Student: The target is a DUF3151 family protein from Actinomycetota: MHLASRIASGDDGARRLAVGLAPRSSLVWWACGISTNDEVARYAAFRVGYHRGLDSLRANGWRGSGFVRWTHPGNLGFLRCLLGVQFAAGLLGEVDEQERCRLFLLQLDPSGVPVEEAARFGETFR
The starting nanobody, numbered sequentially along its chain, is: DVQLQASGGGSVQAGGSLRLSCVASQNIFTIFWMGWYRQVPGSQRERVALILDDKTSYAGSVEGRFTISRDNAKNSIYLQMNNLKPEDSAVYYCRAFKYRSYWGQGTQVTVSS

Modelled complex:
Amino acid sequence: MHLASRIASGDDGARRLAVGLAPRSSLVWWACGISTNDEVARYAAFRVGYHRGLDSLRANGWRGSGFVRWTHPGNLGFLRCLLGVQFAAGLLGEVDEQERCRLFLLQLDPSGVPVEEAARFGETFR
Amino acid sequence: DVQLQASGGGSVQAGGSLRLSCVASQNIFTIFWMGWYRQVPGSQRERVALILDDKTSYAGSVEGRFTISRDNAKNSIYLQMNNLKPEDSAVYYCRAFKYRSYWGQGTQVTVSS
């Protein structure tokens, strides 16, 4: 069975294995975050994926002011995790962090969150 | 918590029109997106239309016939359904996503041929 399918089904062993194999992948941490109902664990997963994505951006020359657009597939893991932090932080009452993430997403891509990405994200949180 | 009240369903002949309304208990500018879903018995709910700021998205089966809109002053979204077909018959649900999903109770739409 494909490891991603096992993570999506909520298999705790698959989540641990995936993180061990690709701990720097924002997409792996995003998958972990969307596959759990524990609000704190979800926030933690998105937070890690967000920071892994920042590390990758900086390693590839990003200096904090360039665009990071949703239309580039390589950015999806990072952007999805940042969107995840926005809403997970808001759910836990961190309204300042929620607003920071919202504004940061707009700085990165002024076109805003694509409607299909917003739908995908919201639909996974039931 | 966001509470949603959907209304405007009913019975209509094929080719007819209906307008659904959904009123939110909060200012909808604080809600990330809202949308309409529908469900026939024995099937999962399917997305019909979604609105995020000025962006909209529609299921292919309703594109060109249905229009989602919002009225911030009334904390409401609407679904204008034109040229209705029997396959549009379903329970229609309003959905809002803020930090999690919130659902309305649904309103029945029945289209007779």
């Amino acid at each position: 069975m494909h490891l991603a399918s096992r993570i999506a089904s909520g298999d705790d062993g698959a989540r641990r294995l995936a993180v061990g194999l690709a701990p720097r992948s924002s997409l792996v941490w995003w998958a972990c975050g969307i596959s759990t109902n524990d609000e704190v664990a979800r926030y933690a997963a998105f937070r890690v994926g967000y920071h892994r994505g920042l590390d990758s951006l900086r390693a590839n020359g990003w200096r904090g002011s360039g665009f990071v657009r949703w239309t580039h597939p390589g950015n999806l893991g990072f952007l999805r995790c940042l969107l995840g932090v926005q809403f997970a932080a808001g759910l836990l009452g961190e309204v300042d962090e929620q607003e920071r993430c919202r504004l940061f997403l707009l700085q990165l891509d002024p076109s805003g969150v694509p409607v299909e990405e917003a739908a995908r994200f919201g639909e996974t949180f039931r | 918590d966001v509470q949603l009240q959907a209304s405007g369903g009913g019975s209509v002949q094929a080719g007819g029109s209906l307008r659904l309304s959904c009123v939110a208990s909060q200012n909808i500018f604080t809600i990330f997106w809202m949308g309409w879903y529908r469900q026939v018995p024995g099937s999962q709910r399917e997305r019909v239309a979604l609105i995020l700021d000025d962006k909209t998205s529609y299921a292919g089966s309703v594109e060109g016939r249905f229009t989602i809109s919002r009225d911030n002053a009334k904390n409401s979204i609407y679904l204008q359904m034109n040229n209705l077909k029997p396959e549009d018959s379903a329970v229609y649900y309003c959905r809002a996503f803020k930090y999690r999903s919130y659902w309305g109770q649904g309103t029945q739409v029945t289209v007779s041929s």

Tutor: All the structures and outcomes here are computed predictions, untested by experiment.

Student: By your best estimate, does Ser57 to Asp in the binder's CDR2 strengthen, weaken or preserve binding?

Tutor: Weakens, by this estimate. Ser57 rests against the target's Val115 and hydrogen-bonds to its Glu116. Asp keeps the Val115 contact but loses the bond and brings a negative charge near Glu116, which probably repels it. The starting sequence remains the working design.

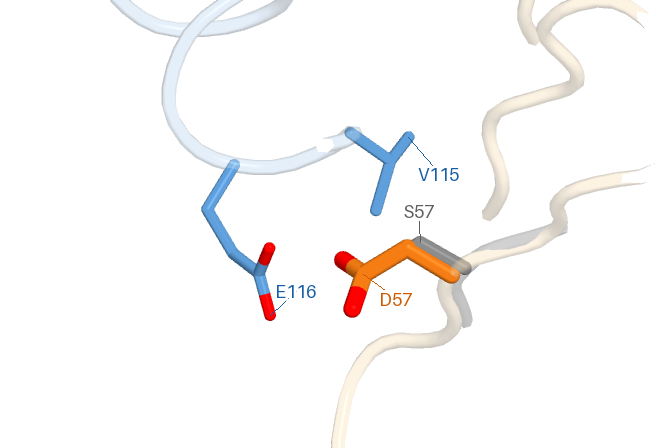
Ser57 to Asp beside Val115 and Glu116, with the old side chain gray, the new one orange and target residues blue. The close-ups each come from a single predicted structure, whose polar contacts are dashed; only those that persist from model to model count as bonds in the text.

Student: How does a mutant with Lys98 to Phe and Tyr99 to Glu, in CDR3, compare in affinity?

Tutor: Its predicted affinity falls far short. Lys98 only grazes the target's Phe87, whereas Tyr99 lies against the target's Gly90 and Leu91 and hydrogen-bonds to its Gln98. The mutant cannot be placed reliably. A charge beside Leu91 may be costly, but the two replacements cannot be separated.

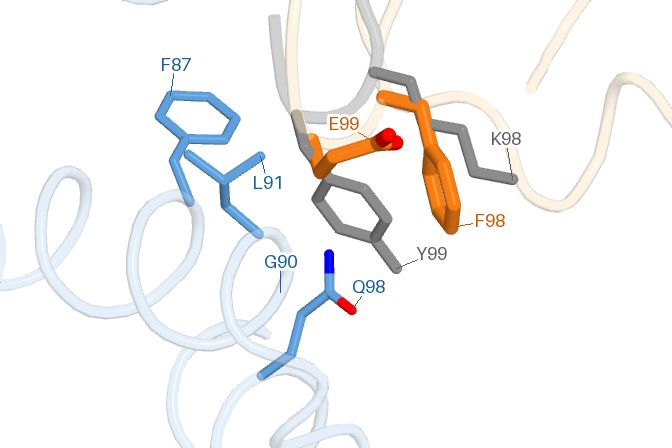
Lys98 to Phe and Tyr99 to Glu, with the target's Phe87, Gly90, Leu91 and Gln98.

Student: If we swap in Arg95 to Asn and Ser101 to Asp, also in CDR3, does the binder hold on differently?

Tutor: Yes, it is predicted to lose much of its hold, and its position becomes uncertain. Arg95 hydrogen-bonds to the backbone of the target's Gly122 and leans on Glu123, while Ser101 hardly meets the target. Asn may be too short, or Asp unwelcome near that glutamate.

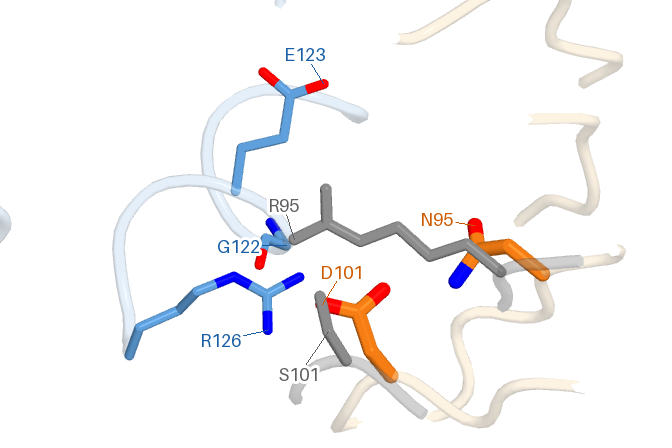
Arg95 to Asn and Ser101 to Asp, with the target's Gly122, Glu123 and Arg126.

Student: Does Phe32 to Ile in CDR1 strengthen, weaken or preserve binding?

Tutor: Weakens it greatly, by this estimate. Phe32 sits in a hydrophobic patch formed by the target's Leu83, Phe87, Val113 and Ala118. With Ile, no dependable binding arrangement emerges. Ile is greasy too, so the patch seems to need the reach and flat face of a ring.

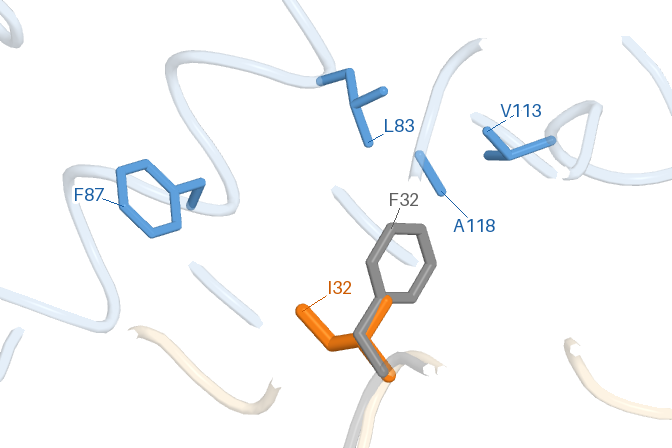
Phe32 to Ile, with the target's Leu83, Phe87, Val113 and Ala118.

Student: How does Phe32 to Trp compare with the working design?

Tutor: It outperforms it in predicted affinity. Trp meets the same target residues, and its larger ring plausibly fills the patch better. Elsewhere, the binder's Arg47 gains contact with the target's Ala119, and its Leu52 eases off Val115. This becomes the working design.

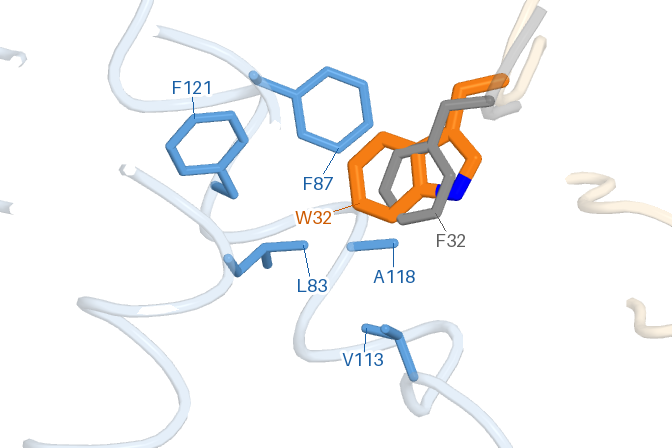
Phe32 to Trp among the target's Leu83, Phe87, Val113, Ala118 and Phe121.

Student: With Phe97 to Ile and Ser101 to Val in CDR3, does the hold change?

Tutor: Yes, the modelled hold is far weaker. Phe97 nestles among the target's Phe87, Phe121, Gly122 and Phe125, but Ile reaches only Phe87. Val101 picks up Phe87 and Phe125, while the binder's Trp33 loses its hydrogen bond to the target's Ala118 backbone. Breaking up the aromatic cluster is a likely cause, though not an isolated one.

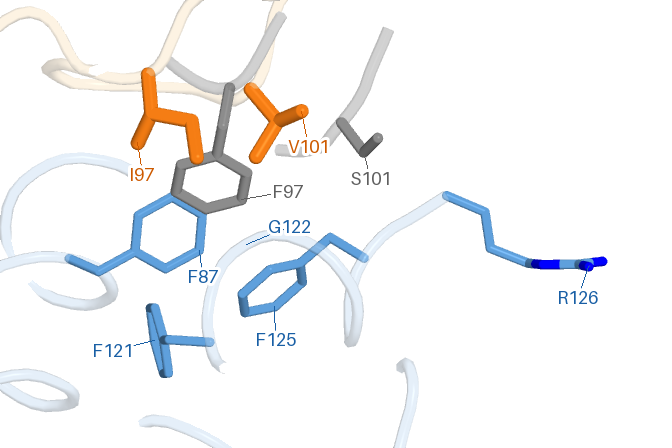
Phe97 to Ile and Ser101 to Val, with the target's Phe87, Phe121, Gly122, Phe125 and Arg126.

Student: What is your estimate for Trp33 to Val in CDR1, together with Ser101 to Tyr?

Tutor: Binding weakens sharply, by this estimate, with no trustworthy placement. Trp33 covers the target's Ala118, Ala119 and Gly122, and Val has neither its breadth nor a side-chain donor for the Ala118 backbone. A bulky Tyr at the marginal position 101 could also interfere.

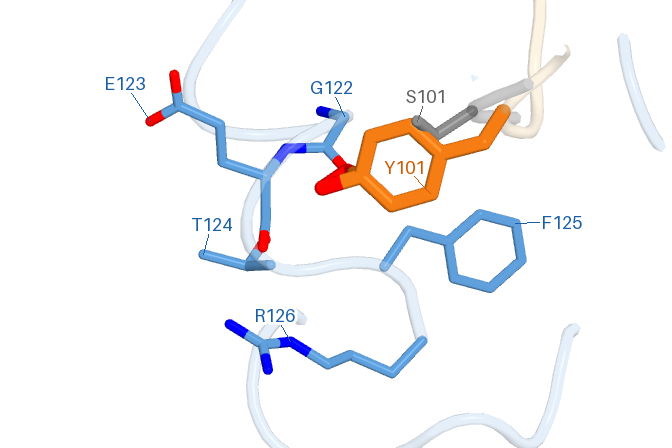
Ser101 to Tyr beside the target's stretch from Gly122 to Arg126.

Student: How does Tyr99 to Phe compare in affinity?

Tutor: It matches the working design closely in the prediction. The ring still touches the target's Phe87, Gly90, Leu91 and Gln98. Removing the hydroxyl ends the hydrogen bond to Gln98, which apparently adds little here. The working design keeps Tyr.

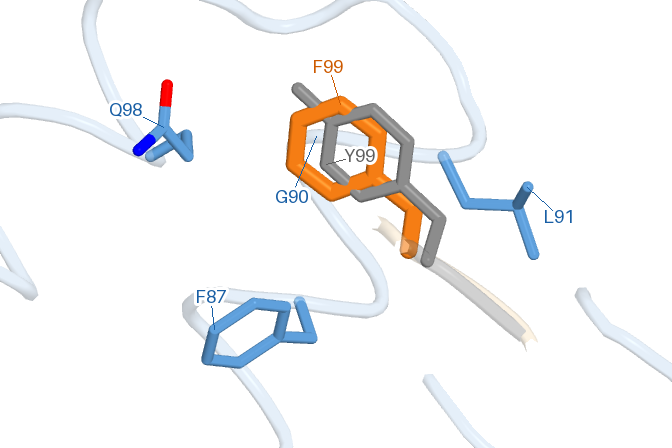
Tyr99 to Phe, with the target's Phe87, Gly90, Leu91 and Gln98.

Student: If we swap in Lys55 to Gln and Ser57 to His in CDR2, does it hold differently?

Tutor: Yes, it is expected to hold far less well. Lys55 hydrogen-bonds to the target's backbone at Ser111 and Val113, while Gln bonds at Val113 and Val115. His57 adds a bond to the target's Glu116, and the binder's Arg95 loses one to the Phe125 backbone. Lysine's charge may suit that target loop better, but these contacts do not readily explain so large a drop.

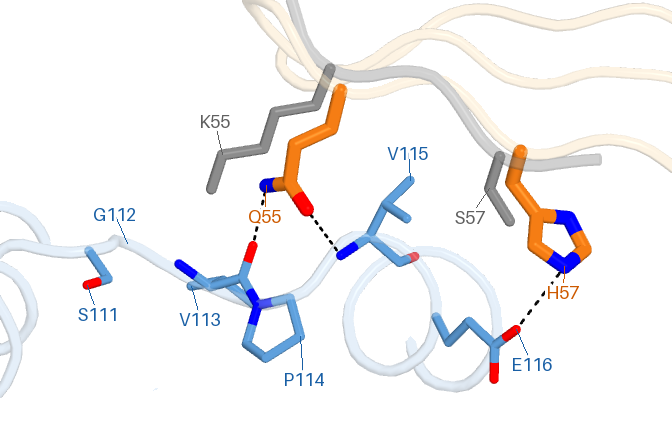
Lys55 to Gln and Ser57 to His along the target's Ser111 to Glu116.

Student: Does Leu50 to Lys in CDR2 strengthen, weaken or preserve binding?

Tutor: Weakens it severely, by this estimate, and the mutant has no convincing bound position. Leu50 lies against the target's Val115 and Ala119. Lys would probably bury a charge on that nonpolar surface, even with glutamates nearby.

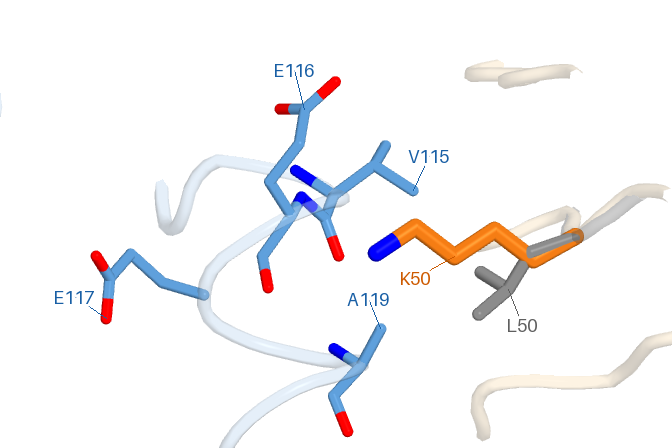
Leu50 to Lys, laid onto the earlier design's pose, with the target's Val115, Glu116, Glu117 and Ala119.

Student: How does Leu50 to Gly compare?

Tutor: It falls short in predicted affinity, though by less than Lys. Gly scarcely reaches the target's Val115 and leaves Ala119, and the binder's Trp33 loses its Ala118 bond and Gly122 contact. Leu50 therefore seems both to cover the target and to support Trp33.

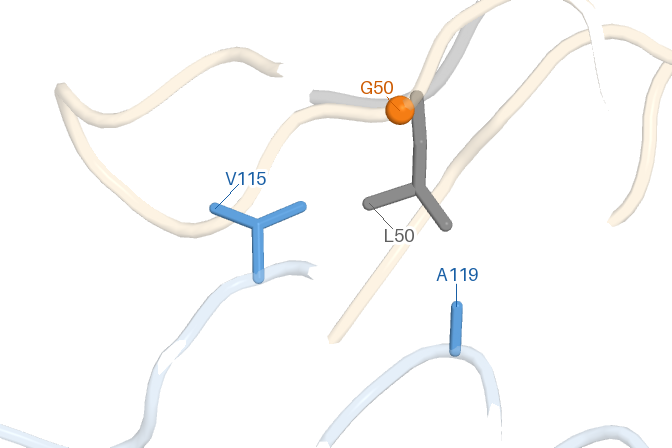
Leu50 to Gly, with the target's Val115 and Ala119.

Student: With Lys98 to Tyr and Tyr99 to His, does the hold change?

Tutor: Yes, much of the predicted hold goes. Tyr98 now touches the target's Gln98. His99 keeps the target's Gly90 and Leu91 but loses Phe87 and Gln98. Both mutants with a ring at binder position 98 fare badly, but both also alter 99, so the cause stays open.

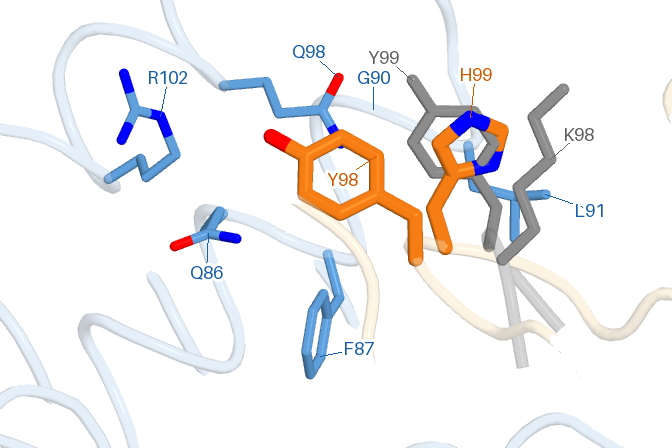
Lys98 to Tyr and Tyr99 to His near the target's Phe87, Gly90, Leu91 and Gln98.

Student: What is your estimate for Phe97 to Trp with Tyr99 to Phe?

Tutor: Binding is preserved, by this estimate. Trp97 keeps the target's Phe87, Phe121, Gly122 and Phe125 and adds a hydrogen bond to the Gly122 backbone, while the binder's Tyr37 and Arg95 lose packing against Glu123. Since Phe99 alone changes little, position 97 appears to accept either ring. Neither replacement is kept.

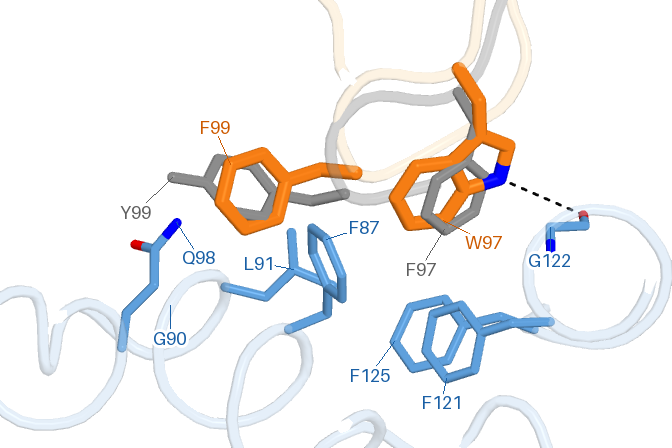
Phe97 to Trp and Tyr99 to Phe near the target's Phe87, Leu91, Phe121 and Phe125.

Student: How does Ser57 to Met with Tyr99 to Asn compare?

Tutor: It comes out ahead in predicted affinity. Met57 lies along the target's Val115 and Glu116, adding nonpolar surface without a charge. Asn99 gives up the target's Phe87 but keeps Gly90, Leu91 and the hydrogen bond to Gln98, so a ring seems optional there. Either could supply the gain, and both enter the working design.

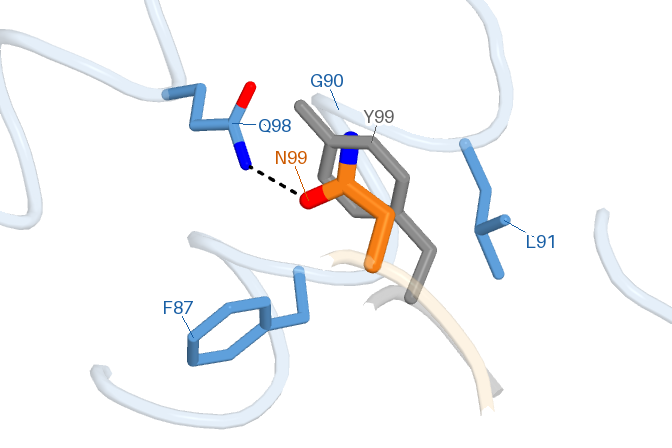
Tyr99 to Asn, with the target's Phe87, Gly90, Leu91 and Gln98.

Student: If we swap in Phe97 to Ile and Ser101 to Asp, does it hold differently?

Tutor: Yes, the computed hold is far poorer, with no reliable placement. Ile removes the ring from among the target's phenylalanines, and Asp puts a charge where Ser101 brushes the target's Phe125. Each has appeared in another much weaker pair, so either could be responsible.

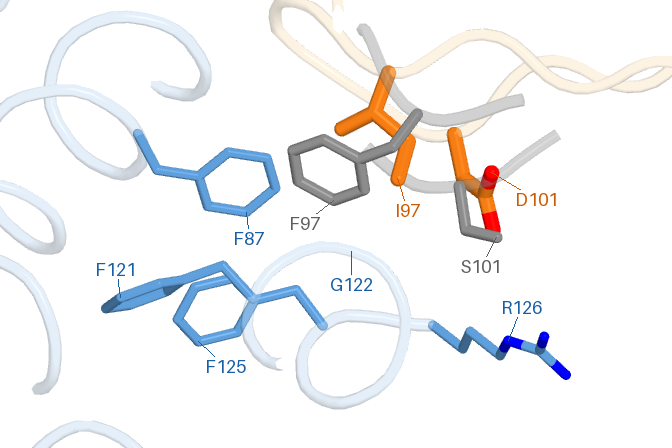
Phe97 to Ile and Ser101 to Asp near the target's Phe87, Phe121, Phe125 and Arg126.

Student: Does Leu52 to Asp in CDR2, with Arg95 to Trp, strengthen, weaken or preserve binding?

Tutor: Weakens it greatly, by this estimate. Leu52 only skims the target, and Asp52 sets a charge against its nonpolar Val115. Trp95 touches the target's Ala119 but lacks arginine's backbone bonds to Gly122 and Phe125. The binder's Trp32 also leaves Leu83, Val113 and Ala118, suggesting that the pair shifts the whole binder.

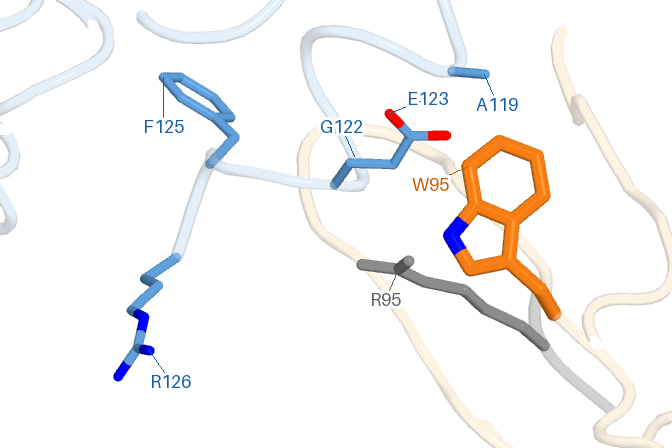
Arg95 to Trp, with the target's Ala119, Gly122, Glu123, Phe125 and Arg126.

Student: How does Trp32 to Phe with Met57 to Asp compare?

Tutor: It falls short of the working design in predicted affinity. Phe32 meets the same hydrophobic patch with a smaller ring, and Asp57 again approaches the target's negative Glu116. Both changes point the same way as the earlier single replacements.

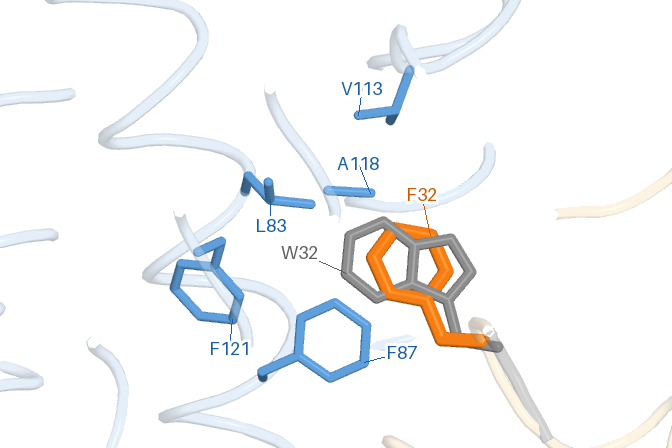
Trp32 to Phe among the target's Leu83, Phe87, Val113, Ala118 and Phe121.

Student: With Trp33 to Met and, in CDR2, Thr56 to Ile, does the hold change?

Tutor: Yes, it is predicted to loosen greatly. Met33 touches the target's Ala118 and Ala119 but loses Gly122 and the Ala118 backbone bond. Position 56 goes from grazing the target's Val115 to no lasting contact. The missing tryptophan is the likelier cause, though it is never replaced alone.

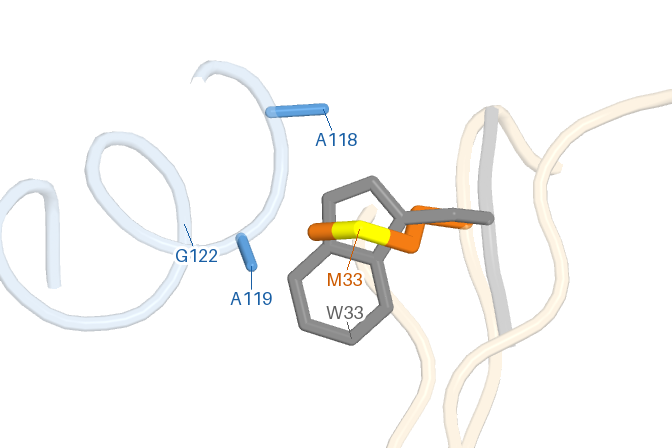
Trp33 to Met, with the target's Ala118, Ala119 and Gly122.

Student: What is your estimate for Phe29 to Glu in CDR1 with Ser101 to Pro?

Tutor: Binding strengthens, by this estimate. Position 29 makes no lasting target contact either way. Pro101 settles against the target's Phe125 and may stiffen CDR3, although the binder's Arg100 loses a salt bridge to Glu39, and its Arg95 and Trp103 lose backbone bonds to Phe125 and Arg126. The contacts cannot assign the gain to either replacement. Both are kept.

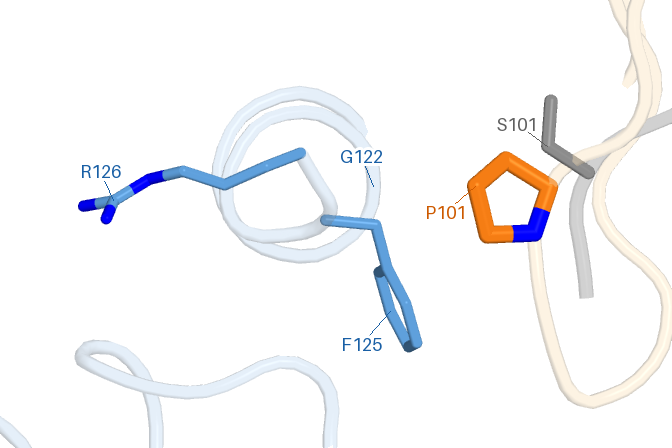
Ser101 to Pro, with the target's Gly122, Phe125 and Arg126.

Student: Which design is best overall?

Tutor: That one, which is predicted to bind far better than the start. It carries Phe29 to Glu, Phe32 to Trp, Ser57 to Met, Tyr99 to Asn and Ser101 to Pro: DVQLQASGGGSVQAGGSLRLSCVASQNIETIWWMGWYRQVPGSQRERVALILDDKTMYAGSVEGRFTISRDNAKNSIYLQMNNLKPEDSAVYYCRAFKNRPYWGQGTQVTVSS

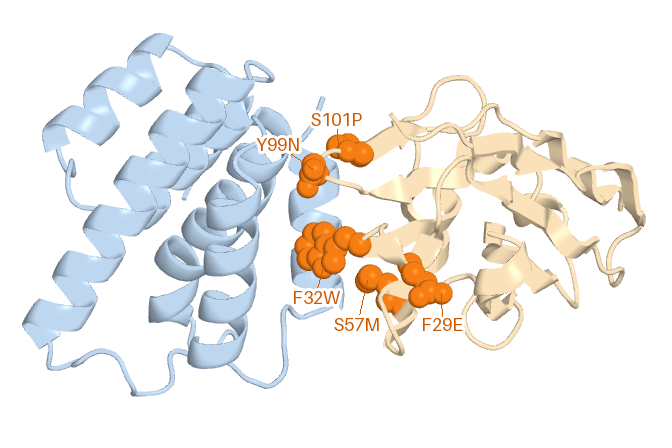
The final complex, with the target pale blue, the binder pale orange and side chains that differ from the start as orange spheres.

Student: What does this target want from a binder?

Tutor: The predictions favor aromatic rings on its hydrophobic face: Trp at binder position 32 against Leu83, Phe87, Val113 and Ala118, and Phe or Trp at 97 among the target's phenylalanines. They also favor a nonpolar Leu50 over the target's Ala119.

The binder's Trp33, Lys55 and Arg95 bond to the target's backbone and look worth keeping, though they are only replaced in pairs. Its framework residues Tyr37 and Arg47, never varied, pair with the target's Glu123. Position 99 accepts Tyr, Phe or Asn, while Met57 and Pro101 each belong to a favorable pair.

The predictions argue against Ile at 32 and probably at 97, a charge or a gap at 50, and an acidic side chain at 57 facing the target's Glu116.